A serine in an aspartate-serine-leucine motif, at the start of a helix, is the landmark of this site. The target is a carrier domain-containing protein from Magnetococcaceae, possibly just one domain of it, and the binder is an 85-residue minibinder. All structures and outcomes here are computed, and none has been tested by experiment.

Target sequence: MQQATIAAILAEAITELNRQLPAESRLQSQDSETILVGEGGVLDSLSLITLFVAVEEQLQEQLDLSLSLLDAMADEGNMAHFHTLGRLTQWLVEQA

Starting binder: SNSTGLSDGELEEALRISRELLPDIRVTIPRTLKEIPELVKKVKEQANDGKKYRETKEKLRRTADEFVGAMIRQGEMATLLEEHA

Each candidate mutates the baseline, the best binder so far, and is compared with it. At the start, two binder helices meet the target.

## Positions 33, 61, 65 and 74

Problem: Good or bad for predicted binding: L33A, R61K, D65R and Q74R together?

Solution: Very bad. In the baseline, binder L33 packs against target L70 and D71, and binder R61 against target L46. Binder D65 hydrogen-bonds to target S45, and binder Q74 to the backbone of target A74. The candidate has no reliable pose, and no single mutation can be blamed.

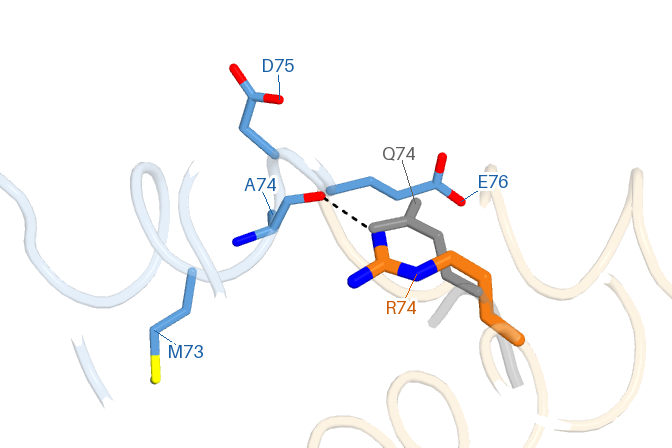
Q74R beside target M73, A74, D75 and E76, with the old side chain gray, the new one orange and target residues blue. Dashes in these pictures mark polar contacts in a single prediction; the text counts only contacts that most of the models share.

## Position 75

Problem: Can you tell me how predicted binding shifts, if at all, with G75F?

Solution: It hardly shifts. Binder G75, in the second helix, has no consistent contact, while phenylalanine reaches target M79. An aromatic ring suits methionine, but this extra contact brings no evident gain, and the baseline stays.

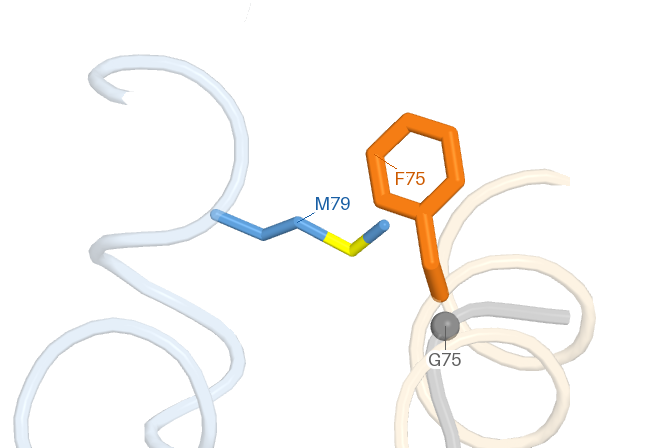
G75F beside target M79.

## Positions 50, 54, 61 and 65

Problem: True or false: combining G50E, R54K, R61K and D65K strengthens predicted binding.

Solution: False; it gets much weaker. Binder G50 and R54 make no lasting contact, whereas binder R61 and D65 meet target L46 and S45. Lysine cannot accept a hydrogen bond as aspartate does, which may contribute, though no dependable pose emerges to show it.

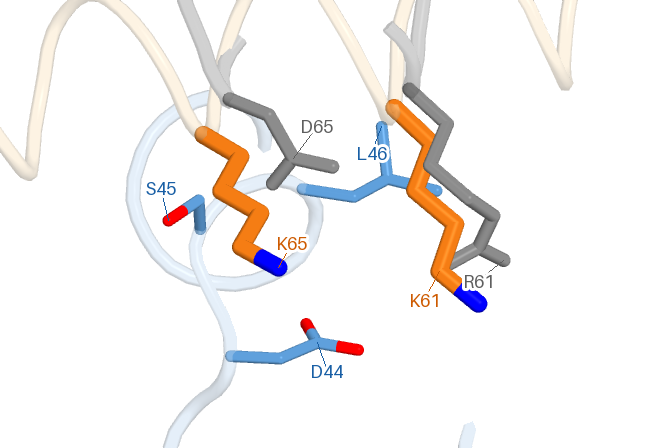
R61K and D65K beside target D44, S45 and L46.

## Position 60

Problem: Is L60I expected to hurt binding?

Solution: Yes, badly. Binder L60, in the second helix, rests against target L46, and with isoleucine the complex cannot be modeled with confidence. The two side chains are the same size, but isoleucine branches closer to the backbone. Shape therefore seems to matter here, for the contact or for the helix itself.

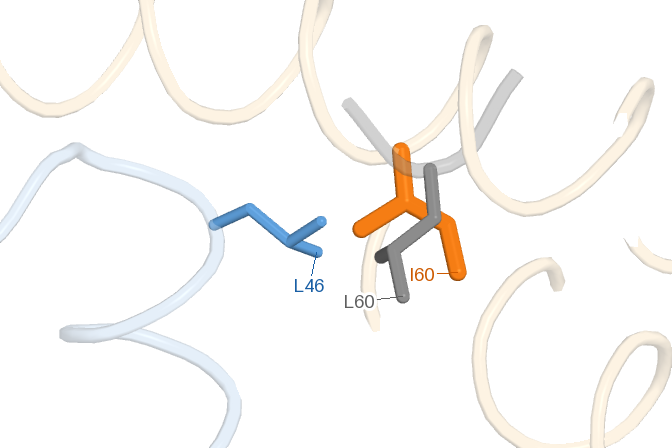
L60I beside target L46.

## Positions 29, 61, 65 and 68

Problem: How is predicted binding affected by I29L, R61E, D65N and V68A?

Solution: Very negatively. Binder I29 only grazes target A74, but the other three positions meet target S45 and L46. Glutamate puts a negative charge near target D44, and alanine offers less packing surface than valine. Either could cost something, but the pose is too uncertain to say.

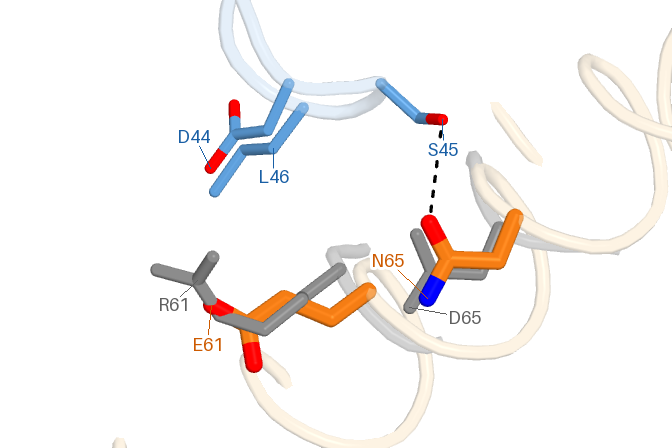
R61E and D65N beside target D44, S45 and L46.

## Position 48

Problem: Is N48E predicted to be good or bad for binding?

Solution: Neither. This binder position lies in the loop between the two helices and has no regular contact as asparagine or glutamate. The new charge apparently finds no partner, and the baseline stands.

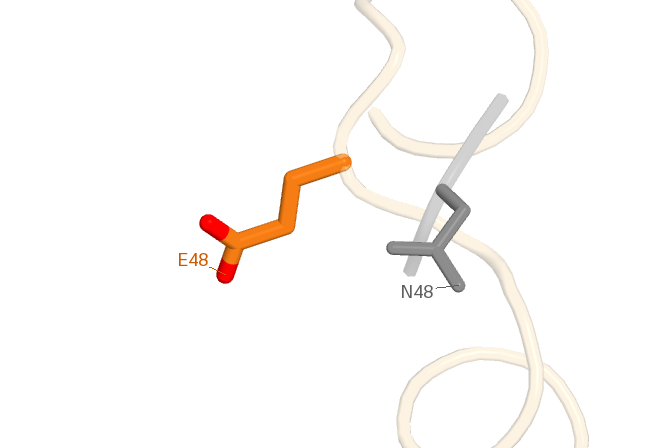
N48E, with the old binder laid onto the new pose and no target residue close enough to draw.

## Position 78

Problem: Could you say which way modeled binding moves, if at all, with A78L?

Solution: It stays about level. Binder A78, late in the second helix, touches target E76, and so does leucine. A larger nonpolar group probably has little to offer a charged neighbor, and alanine is kept.

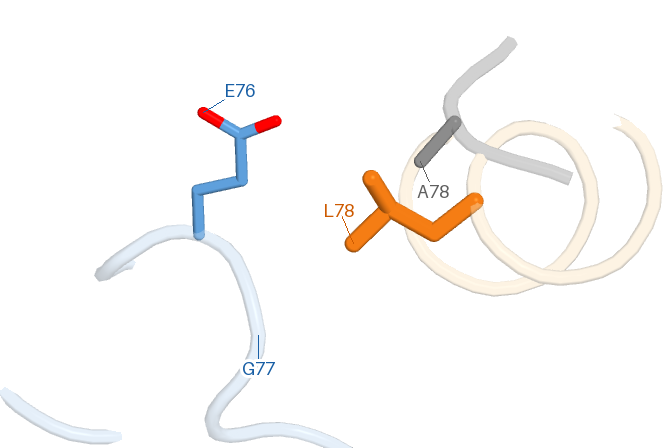
A78L beside target E76 and G77.

## Positions 52, 64, 65 and 74

Problem: True or false: K52E, A64I, D65R and Q74E together improve predicted binding.

Solution: False; it falls sharply. Binder K52 has no stable contact, but binder A64 sits against target S45 and I49, where isoleucine may be too bulky. Both residues that hydrogen-bond to the target, binder D65 and Q74, change as well. Without a credible pose, these effects cannot be separated.

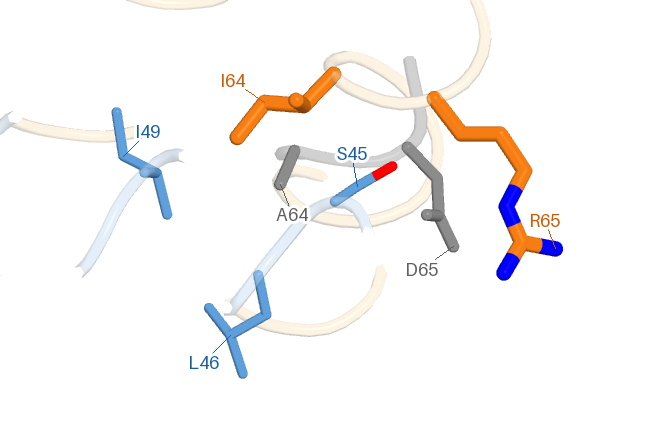
A64I and D65R beside target S45, L46 and I49.

## Positions 46, 61, 64 and 74

Problem: Does combining Q46E, R61K, A64I and Q74E hurt predicted binding?

Solution: Yes, severely, and the pose is again unreliable. Binder Q46 lies outside the interface, and binder D65 is untouched, so keeping that aspartate is not enough. Crowding at binder position 64 is one possibility. Another is that glutamate at binder position 74 cannot donate a hydrogen bond as glutamine can.

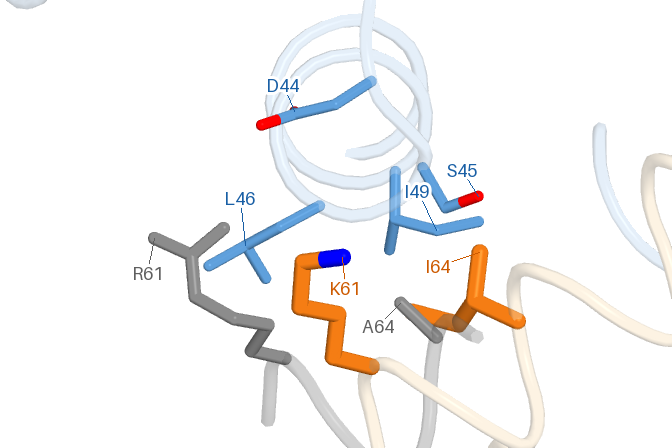
A64I and R61K beside target D44, S45, L46 and I49.

## Positions 33, 44, 60 and 78

Problem: What do L33Y, K44M, L60D and A78T do to predicted binding?

Solution: They lower it greatly, leaving no trustworthy pose. Methionine cannot keep binder K44's salt bridge to target E57, and aspartate brings a charge to where binder L60 meets nonpolar target L46. The side chains facing target L70 and E76 also change, so the cause stays open.

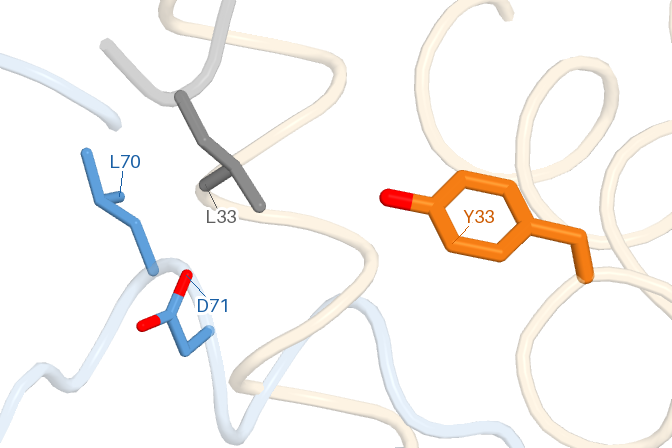
L33Y beside target L70 and D71, with the variant laid onto the earlier design's pose.

## Position 67

Problem: Good or bad for modeled binding: F67P?

Solution: Bad. Binder F67 spreads its ring across target I49, L70, M73 and A74, a nonpolar patch. Proline removes the ring and tends to disrupt a helix. Both effects plausibly count, although the candidate's pose is too doubtful to tell.

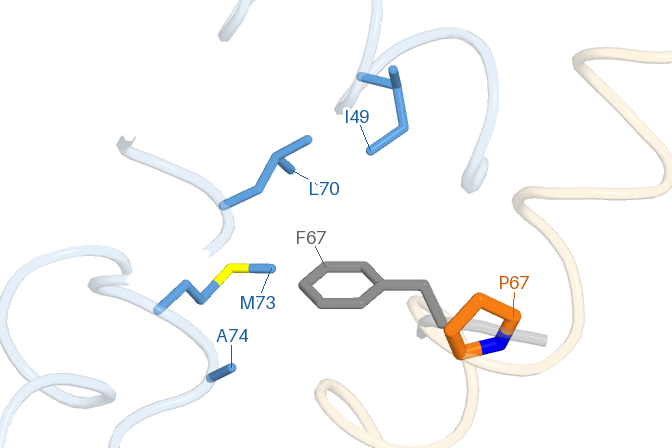
F67P beside target I49, L70, M73 and A74.

## Position 68

Problem: Would you tell me how predicted binding shifts, if at all, with V68I?

Solution: It shifts upward. Binder V68, in the second helix, packs against target S45. Isoleucine keeps that contact and also reaches target L48. One extra carbon probably fills spare room while preserving valine's branching. This candidate becomes the baseline.

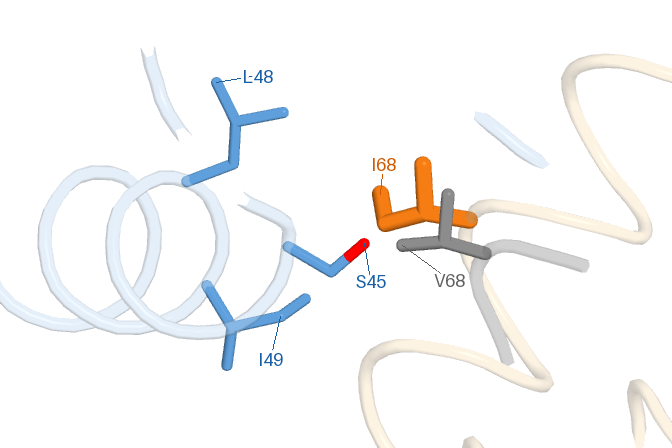
V68I beside target S45, L48 and I49.

## Positions 29, 33, 64 and 67

Problem: True or false: adding I29L, L33M, A64W and F67I strengthens predicted binding.

Solution: False; it gets far weaker, and no convincing pose remains. Binder I29 only brushes the target, but binder L33 and F67 both meet target L70, and binder A64 lies against target S45 and I49. All four replacements are hydrophobic, which suggests that nonpolar character alone is not enough.

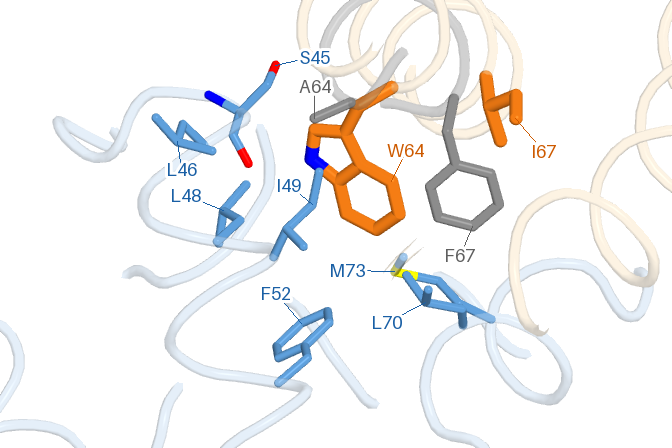
A64W and F67I beside target S45, L46, L48, I49, F52, L70 and M73.

## Positions 32, 40, 57 and 71

Problem: Are T32L, V40R, K57E and M71V together expected to hurt binding?

Solution: No, they help, and all four join the baseline. Binder position 32 has no consistent contact before or after. Binder R40 packs against target V53, which valine only skims, while binder E57 largely gives up lysine's contact with target L46. Binder V71 keeps target M73 and M79 but loses target A74.

Elsewhere, binder R26 gains a salt bridge to target E76, and binder I29 and A64 settle against target A74 and L46, respectively. Binder I36 loses target L70, binder F67 loses target I49, and the salt bridge from binder K44 to target E57 disappears. The binder seems to sit slightly differently, and the credit belongs to the set.

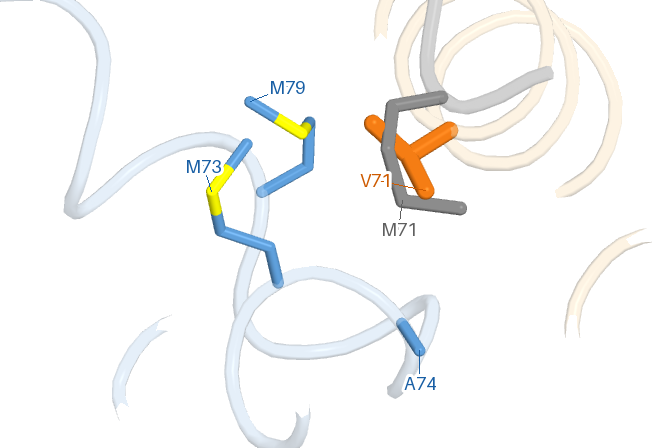
M71V beside target M73, A74 and M79.

## Positions 22, 64, 68 and 78

Problem: How is predicted binding affected by L22K, A64S, I68S and A78K?

Solution: It drops steeply. Binder L22 and A78 lie by target E76, which might suit lysine. However, the serines replace nonpolar side chains that pack against target S45 and, for binder A64, target L46. Lost packing is a reasonable guess, with no firm pose to confirm it.

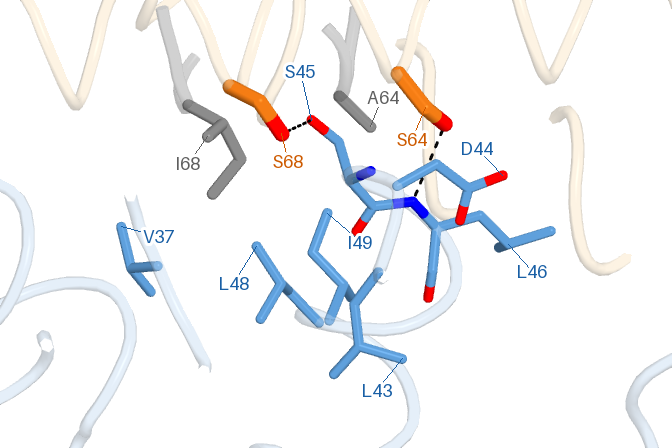
I68S and A64S beside target V37, L43, D44, S45, L46, L48 and I49.

## Position 64

Problem: Good or bad for predicted binding: A64Y?

Solution: Bad. Tyrosine keeps alanine's contact with target L46 but trades target S45 for I49, which binder I68 now also touches. Meanwhile binder I36 loses target I49, binder L60 loses target L46, and binder R61 loses its salt bridge to target D44. The ring probably wedges the surfaces apart, consistent with the poor showing of candidates carrying isoleucine or tryptophan here.

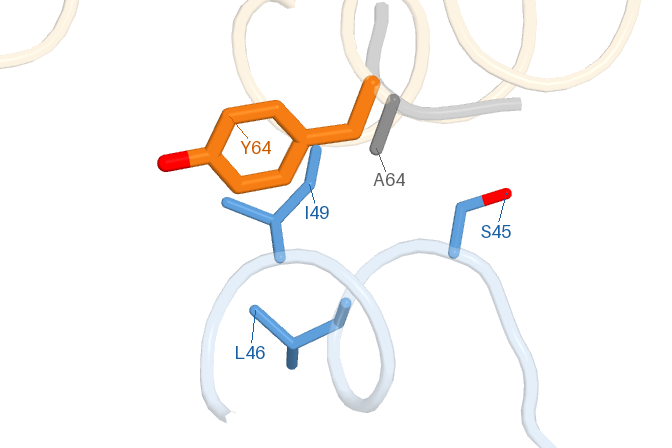
A64Y beside target S45, L46 and I49.

## What the target wants

The best design carries T32L, V40R, K57E, V68I and M71V. It is predicted to bind far better than the starting binder, with a confidently modeled interface.

Final binder: SNSTGLSDGELEEALRISRELLPDIRVTIPRLLKEIPELRKKVKEQANDGKKYRETEEKLRRTADEFIGAVIRQGEMATLLEEHA

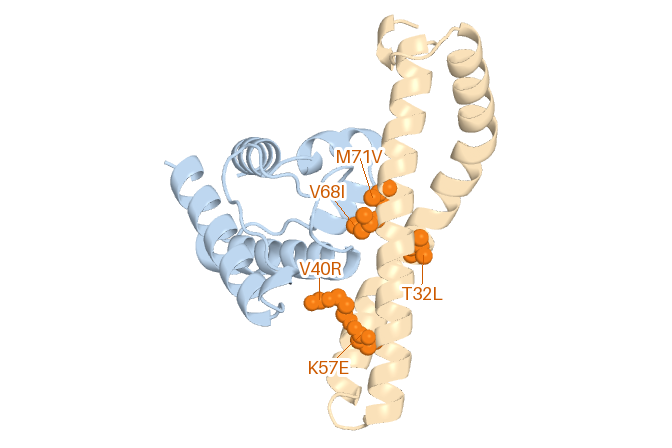
The final complex, with the target pale blue, the binder pale orange and side chains that differ from the start as orange spheres.

Around target S45 and L46, the predictions favor closely fitted nonpolar side chains on the binder: leucine at 60, a small alanine at 64 and isoleucine at 68. The adjoining nonpolar surface takes binder L33 and F67 on target L70, binder I29 on target A74, and binder V71 on target M73 and M79. Binder I36, R40 and I72 cover target I49, V53 and V37, respectively.

The favored design also has salt bridges from binder R61 to target D44 and binder R26 to target E76. Hydrogen bonds join binder D65 to target S45 and binder Q74 to the backbone of target A74. None of these polar residues is tested alone, so their individual worth is uncertain.

On the binder, the predictions argue against bulk at 64, isoleucine at 60, proline at 67 and changing several residues facing target S45 and L46 at once. Larger nonpolar groups at 75 or 78, or a negative charge at 48, bring no expected gain.